Binder design against a YrbI family phosphatase

The target is a 3-deoxy-D-manno-octulosonate 8-phosphate phosphatase of the YrbI family, from Porphyromonadaceae.

Target sequence: MSSIPFDLSKIRAFVLDMDGVVSATVSPIGPDGMPMRTVNVKDGYAMQYAVKQGYTLAVISGGASEAMTQRFHQLGAKHVYMRVSDKAAQLDILCQEAGITPDQIAYIGDDIPDIPIMKLVALPCAPADAAPEVKSIATYISLCDGGYGVVRDVIEQTLRANGQWSLSAGFGW

Starting minibinder: MTEEEDKEVRKLLQAMAEKFGDLEPRKRLYEMYKNWEKYKNYEEFKRALFEEFERLARMGKALTPEELNQ

Predicted complex (target, then binder):
Amino acid sequence: MSSIPFDLSKIRAFVLDMDGVVSATVSPIGPDGMPMRTVNVKDGYAMQYAVKQGYTLAVISGGASEAMTQRFHQLGAKHVYMRVSDKAAQLDILCQEAGITPDQIAYIGDDIPDIPIMKLVALPCAPADAAPEVKSIATYISLCDGGYGVVRDVIEQTLRANGQWSLSAGFGW
Amino acid sequence: MTEEEDKEVRKLLQAMAEKFGDLEPRKRLYEMYKNWEKYKNYEEFKRALFEEFERLARMGKALTPEELNQ
Repeated sequence: MSSIPFDLSKIRAFVLDMDGVVSATVSPIGPDGMPMRTVNVKDGYAMQYAVKQGYTLAVISGGASEAMTQRFHQLGAKHVYMRVSDKAAQLDILCQEAGITPDQIAYIGDDIPDIPIMKLVALPCAPADAAPEVKSIATYISLCDGGYGVVRDVIEQTLRANGQWSLSAGFGW
Repeated sequence: MTEEEDKEVRKLLQAMAEKFGDLEPRKRLYEMYKNWEKYKNYEEFKRALFEEFERLARMGKALTPEELNQ
């Protein structure tokens, strides 16, 4: 069963913010003065599994990280956009490149820069620790904080609702 | 609503929403949560949410008698 108040049969793509969604909201500063982003392996399993089931997986971030870009590609995200200042404009580019429309997209965002793109997609989602303004416009608010399972929560519920989440097919993660 | 109260009700909301196969009951419960400030306090909101859940379960539905009488 799904708790998401949306017809998940319409979703064909997951589009993710990086910081505060895929990576934790709080992260240490590395020796080079840049944030050391976090990896959630359970989110990673779900991301890779969704791609194997034919979903589009994309990342749109105002931040930048070569290491995270390589990880997202390894998981099967074909569209990874870093240093994005206007996420709504970037959505148009993604839709053309991936052959999808906003009415097929579940987007997960956590802060004010995510609001314009969240207003354009069919299923705007937020982690539990998202900004109040973001939660007010989200259709679904996860119990999980950013970097601590929100990505898997949304993906798993979507795939379960569409009969695409196999309990026996965990190999290759 | 305090952070603790919000966490409690979000867990209840998710558990309640999972009981419905139909989309409209899920939408109704989430809408109540997003408008919780319209209630006098947290206890009144929580009571209203539970009452609406019970109403939706009864109206929506080919649930077993046991499910209706939780």

All structures and binding effects described here are computed, and none has been tested experimentally.

The first candidate carries R10L in the binder's first helix, where the arginine only grazes target A128, I141, S142 and L143. The substitution is predicted to improve binding greatly, and this design becomes the incumbent. L10 rests against target A128, I141 and L143, a nonpolar patch that probably suits leucine better than a charged group. Elsewhere, binder K7 gains a salt bridge to target D145, binder Y33 a hydrogen bond to target K135, and binder K34 contact with target S136.

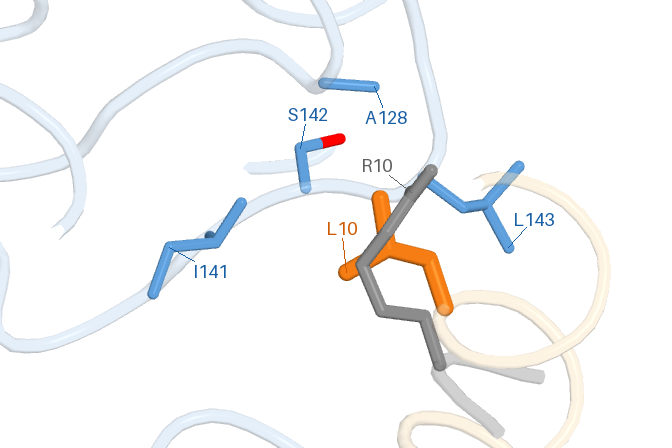
R10L beside target A128, I141, S142 and L143, with the old side chain gray, the new one orange and target residues blue. The close-ups each come from a single predicted structure, whose polar contacts are dashed; the text follows the consensus of the predictions, so the two can differ.

The next candidate combines F20Q, L23W, Y30F and K34V. Binder F20 skims target S2, L23 lies against target P5, F6 and D7, and Y30 against target P5 and Y140. Binder K34 touches target S136 and I141 and hydrogen-bonds to the A138 backbone. The candidate ranks far lower, with no reliable placement on the target. Tryptophan's bulk or the loss of lysine's hydrogen bond could be responsible, but the effects cannot be separated.

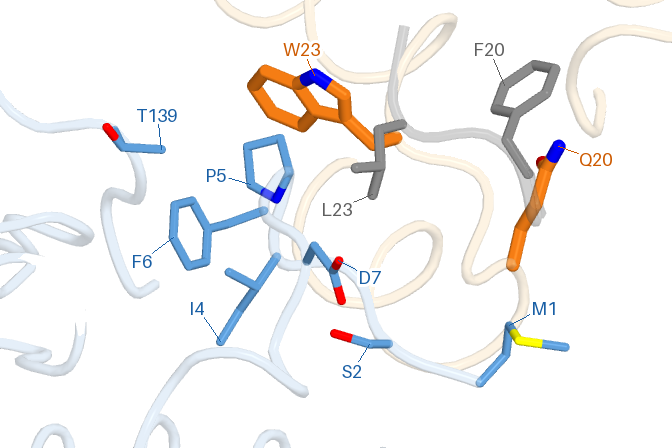
L23W and F20Q, overlaid on the incumbent's pose, with target M1, S2, I4, P5, F6, D7 and T139.

D6P replaces a first-helix aspartate that forms a salt bridge with target K135. It is predicted to destabilize the complex severely. The proline makes no lasting target contact, and binder Y33 also loses its bond to K135, although binder K11 and Q14 gain contacts. Removing the charge and straining the helix probably both contribute.

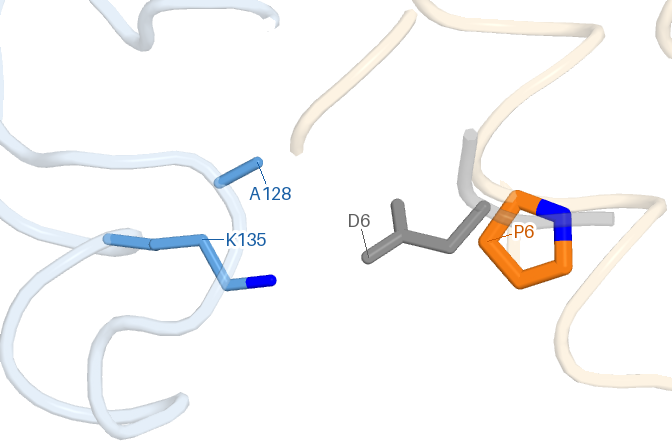
D6P with target A128 and K135.

L23H, R26I, R28K and Y30H all fall in the binder's second helix. L23 and Y30 flank target P5, R28 has no regular target partner, and R26 lies along target S2, S3 and P5 while hydrogen-bonding to the backbone of S2 and I4. The modelled interface deteriorates sharply, leaving no dependable arrangement. Isoleucine cannot make arginine's side-chain bonds and the histidines add polarity near P5, though no single cause is established.

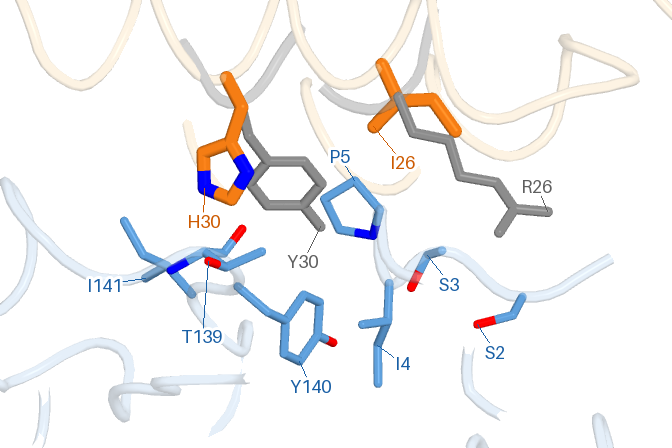
Y30H and R26I with target S2, S3, I4, P5 and T139 to I141.

R26L changes only that arginine, with its bonds to the target's S2 and I4 backbone. Predicted binding is greatly diminished, and the binder's position becomes uncertain. The target's exposed N-terminal backbone appears to need a hydrogen-bond donor here, which leucine's side chain lacks.

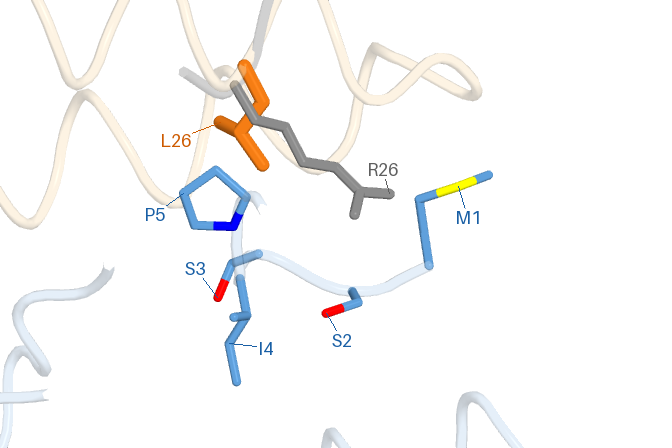
R26L with target M1 to P5.

Another candidate joins Q14A, E18D, F20Y and Y30H. In the incumbent, binder Q14 contacts target L143, E18 contacts target S3, F20 brushes target S2, and Y30 meets target P5 and Y140. The combination is predicted to impair binding heavily and yields no trustworthy docking. Shorter side chains at 14 and 18 and a smaller, more polar ring at 30 may all weaken the packing.

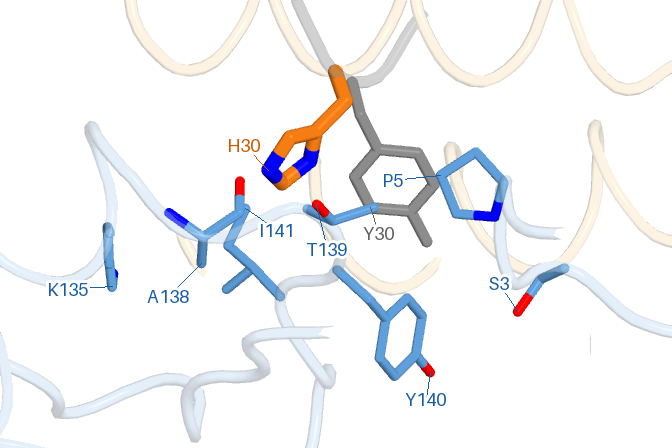
Y30H, overlaid on the incumbent's pose, with target S3, P5, K135 and A138 to I141.

K11R exchanges a first-helix lysine that only just reaches target L143. The ranking is essentially unchanged, so the incumbent stays. Arginine makes the same marginal contact, while binder L23 slips off target P5. This edge position seems to accept either long, basic residue.

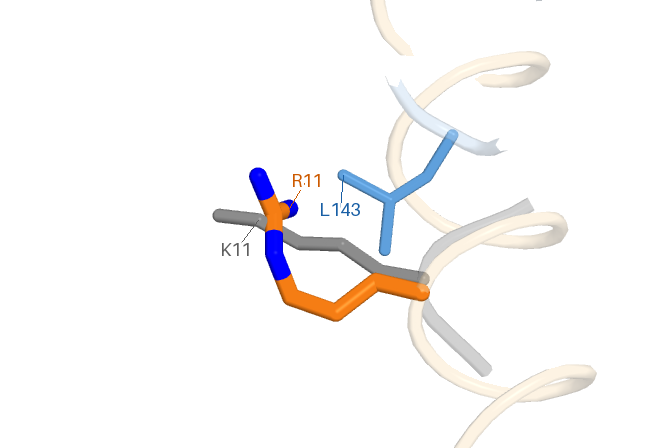
K11R with target L143.

A17L enlarges a first-helix alanine that sits against target S3. The result ranks far below the incumbent. Leucine still touches S3, but binder R26 loses its packing against target S2, Y33 its bond to target K135, and K34 its contact with target I141. Binder K11 and Y30 gain contacts, suggesting that the extra bulk shifts the binder into a poorer fit.

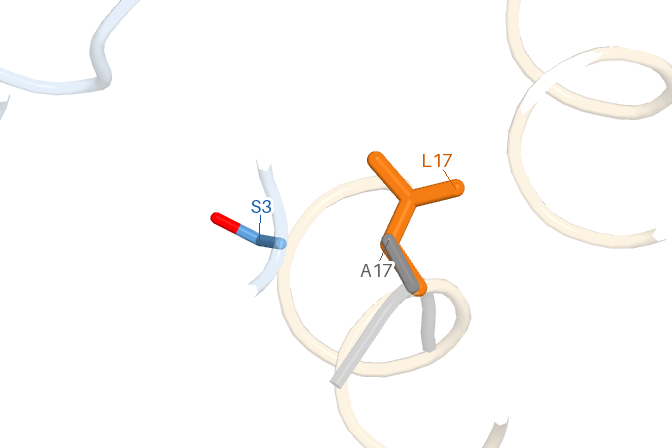
A17L with target S3.

F20Y adds a hydroxyl to the binder loop residue that skims target S2. This is predicted to impair binding. Tyrosine holds no steady contact, and binder Q14, L23 and L63 lose their packing against target L143, P5 and M1, respectively. The effect may be indirect, through the shape of the loop.

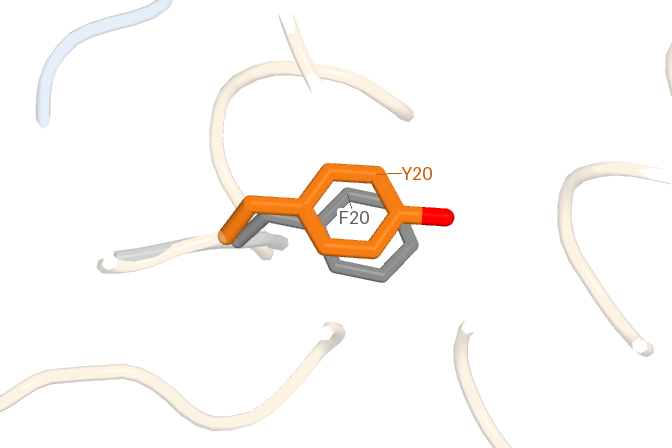
F20Y, with no target residue near enough to draw.

L63V shortens a binder loop residue that leans on target M1. Predicted binding stays about level, and the incumbent is kept. Both V63 and binder L68 lose hold of M1, which suggests that contact with the target's very first residue contributes little.

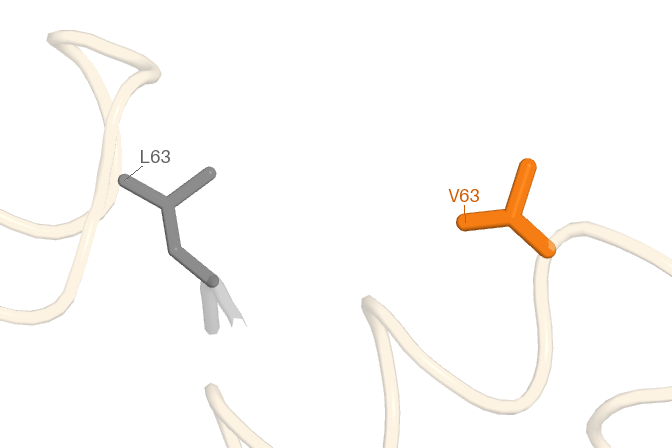
L63V, with the incumbent overlaid on the new pose and no target residue near enough to draw.

L10V shortens the binder leucine lodged against target A128, I141 and L143. The modelled interface deteriorates badly. Valine reaches only I141, and the binder's K7 salt bridge to target D145 and Y33 bond to target K135 both disappear. Nonpolar character alone seems insufficient, as the patch probably also requires leucine's reach.

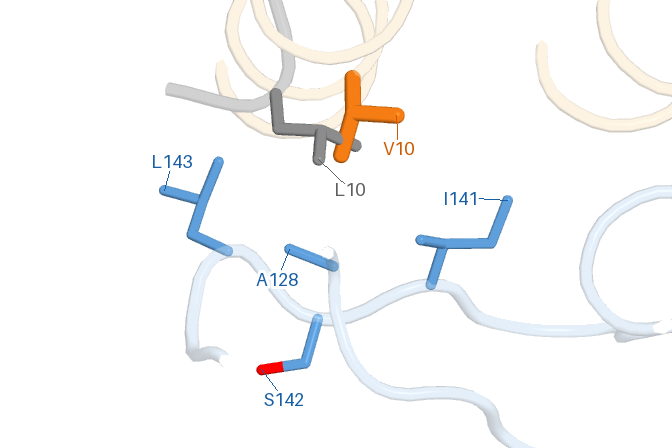
L10V with target A128, I141, S142 and L143.

K11R, E18A, R26I and L56F come as a group. Binder K11 grazes target L143, E18 touches target S3, R26 bonds to the target's N-terminal backbone, and L56 in the third helix has no stable target contact. Together they are predicted to destabilize the complex strongly. R11 now lies against target L143, but A18 merely brushes target M1, F56 gains no partner, and I26 retains only target P5. The lost backbone bonds are a plausible cause, given R26L, though this candidate does not isolate them.

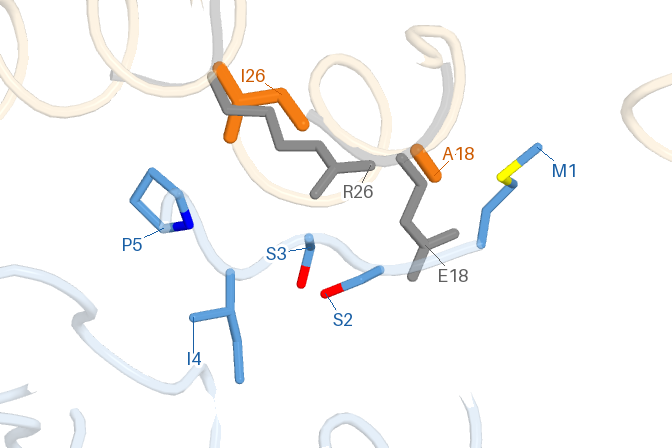
R26I and E18A with target M1 to P5.

D6E lengthens the binder's acidic partner for target K135 by one methylene. It ranks lower. The salt bridge survives, but binder Y33 loses its bond to K135 and binder L23 its contact with target P5. Geometry apparently matters along with charge, and the shorter aspartate may hold K135 where Y33 can also reach it.

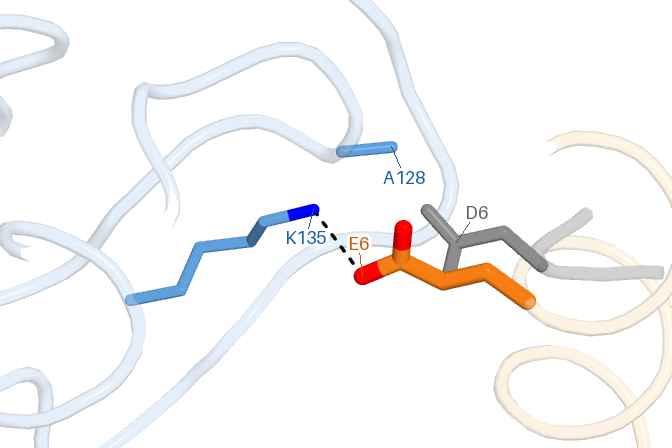
D6E with target A128 and K135.

L10M, E18A, R26Y and E67L alter the binder's contacts with the target's A128 patch, S3, N-terminal backbone and M1, respectively, the last only a glancing one from the fourth helix. The set is predicted to diminish binding drastically, and no credible bound arrangement emerges. Positions 10 and 26 are both sensitive on their own, so either could account for this.

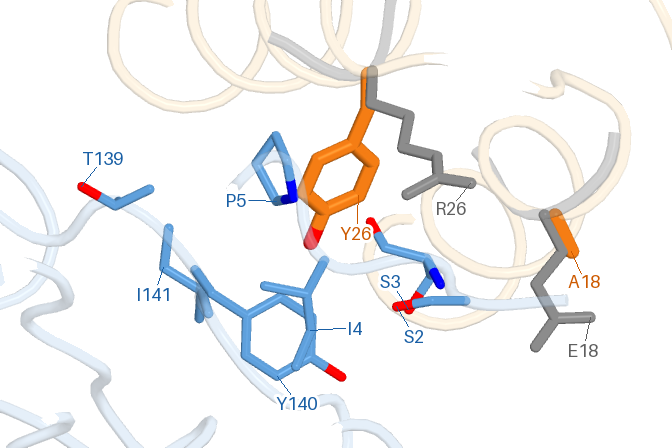
R26Y and E18A, overlaid on the incumbent's pose, with target S2 to P5 and T139 to I141.

The following candidate brings together E18S, R26K, Y30F and E67Q. Binder E18 touches target S3, R26 bonds to the backbone of target S2 and I4, Y30 lies on target P5 and Y140, and E67 grazes target M1. The modelled interface improves, and all these substitutions pass into the new incumbent. K26 keeps the S2 bond and P5 contact, F30 adds target I141 to its partners, S18 lightly touches target M1 to S3, and Q67 has no persistent contact. Binder Q14 trades target L143 for hydrogen bonds to target S3 and Y140, while binder K11 settles on L143. Lysine preserves a charged donor and phenylalanine plausibly suits its nonpolar neighbours, but the gain belongs to the group.

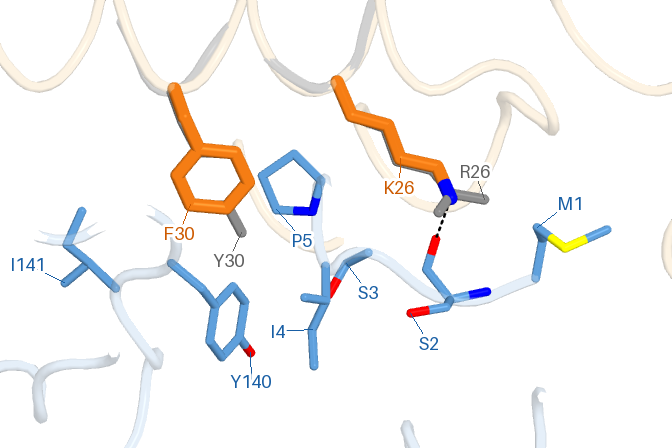
R26K and Y30F with target M1 to P5, Y140 and I141.

E37Q neutralizes a second-helix glutamate with no consistent target contact. The candidate ranks about even with the incumbent and is not adopted. Glutamine finds no partner either, so this charge probably matters little to the interface.

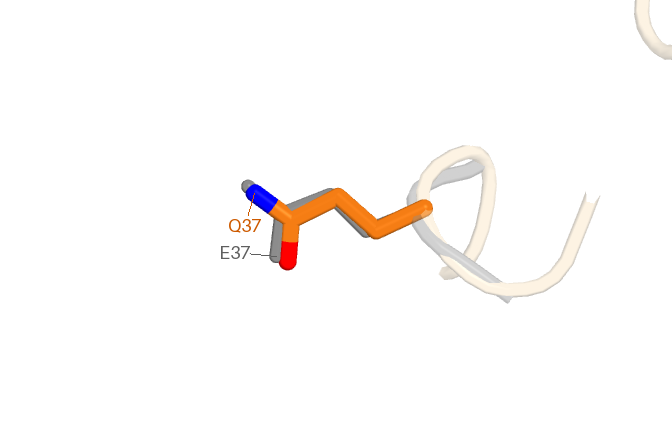
E37Q, with no target residue near enough to draw.

K27G removes a second-helix side chain that rests on target P5. It is predicted to impair binding severely, and the binder no longer takes up a well-defined position. Glycine both forfeits the packing and tends to loosen helices, and either could explain the result.

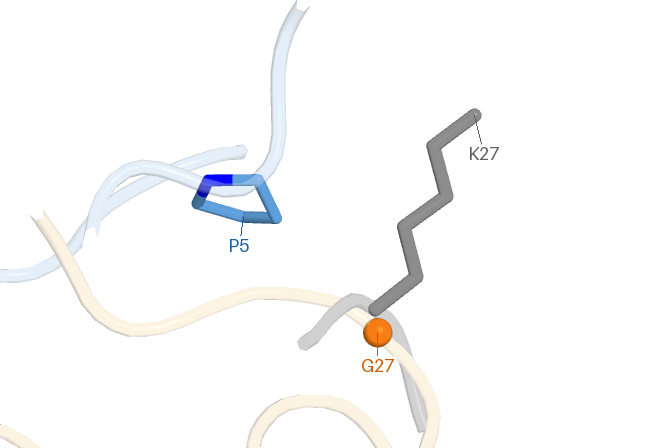
K27G, overlaid on the incumbent's pose, with target P5.

L23I changes the branching of the binder residue lying against target P5, F6 and D7. The predicted stability of the complex barely moves, and leucine is retained. Isoleucine keeps the same partners, so a nonpolar side chain of this size appears sufficient.

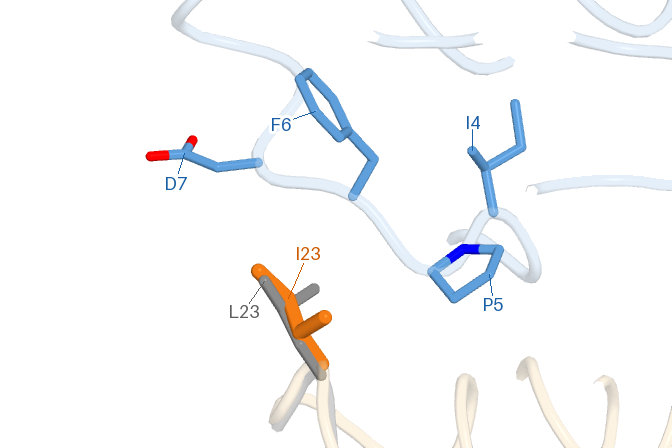
L23I with target I4, P5, F6 and D7.

The best design overall carries R10L, E18S, R26K, Y30F and E67Q. It ranks far higher than the starting minibinder, and its interface is predicted with confidence.

Final sequence: MTEEEDKEVLKLLQAMASKFGDLEPKKRLFEMYKNWEKYKNYEEFKRALFEEFERLARMGKALTPEQLNQ

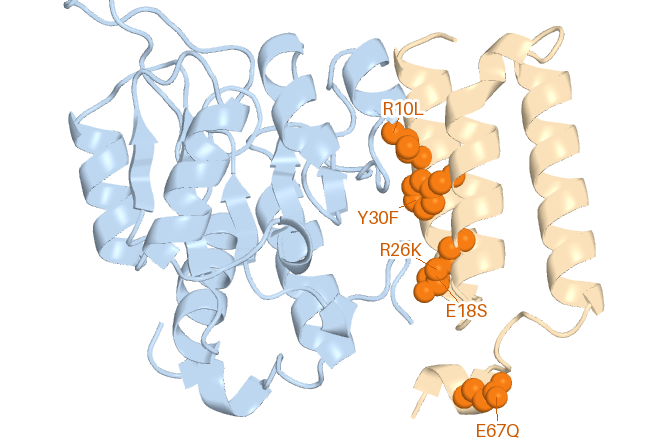
The final complex, with the target pale blue, the binder pale orange and side chains that differ from the start as orange spheres.

The predictions favor a binder whose first two helices engage both the target's N-terminal segment and its surface around K135 to D145. Leucine at binder position 10, covering target A128, I141 and L143, gives the clearest single gain. Around target P5, the favored residues are leucine or isoleucine at 23, a helix-compatible side chain such as lysine at 27, and phenylalanine or tyrosine at 30.

The preferred polar contacts are a long, basic donor at binder 26 for the target's N-terminal backbone, and aspartate at 6 with tyrosine at 33 for target K135. Binder K7, Q14 and K34 add modelled bonds to target D145, to S3 and Y140, and to the A138 backbone, respectively, though none is varied alone. Binder positions 11, 37 and 63 tolerate conservative changes, and binder E3 remains close to the like-charged target D145, an unexplored possible repulsion.

The models argue against arginine or valine at binder 10, proline or glutamate at 6, added bulk at 17, tyrosine at 20, a nonpolar residue at 26 and glycine at 27.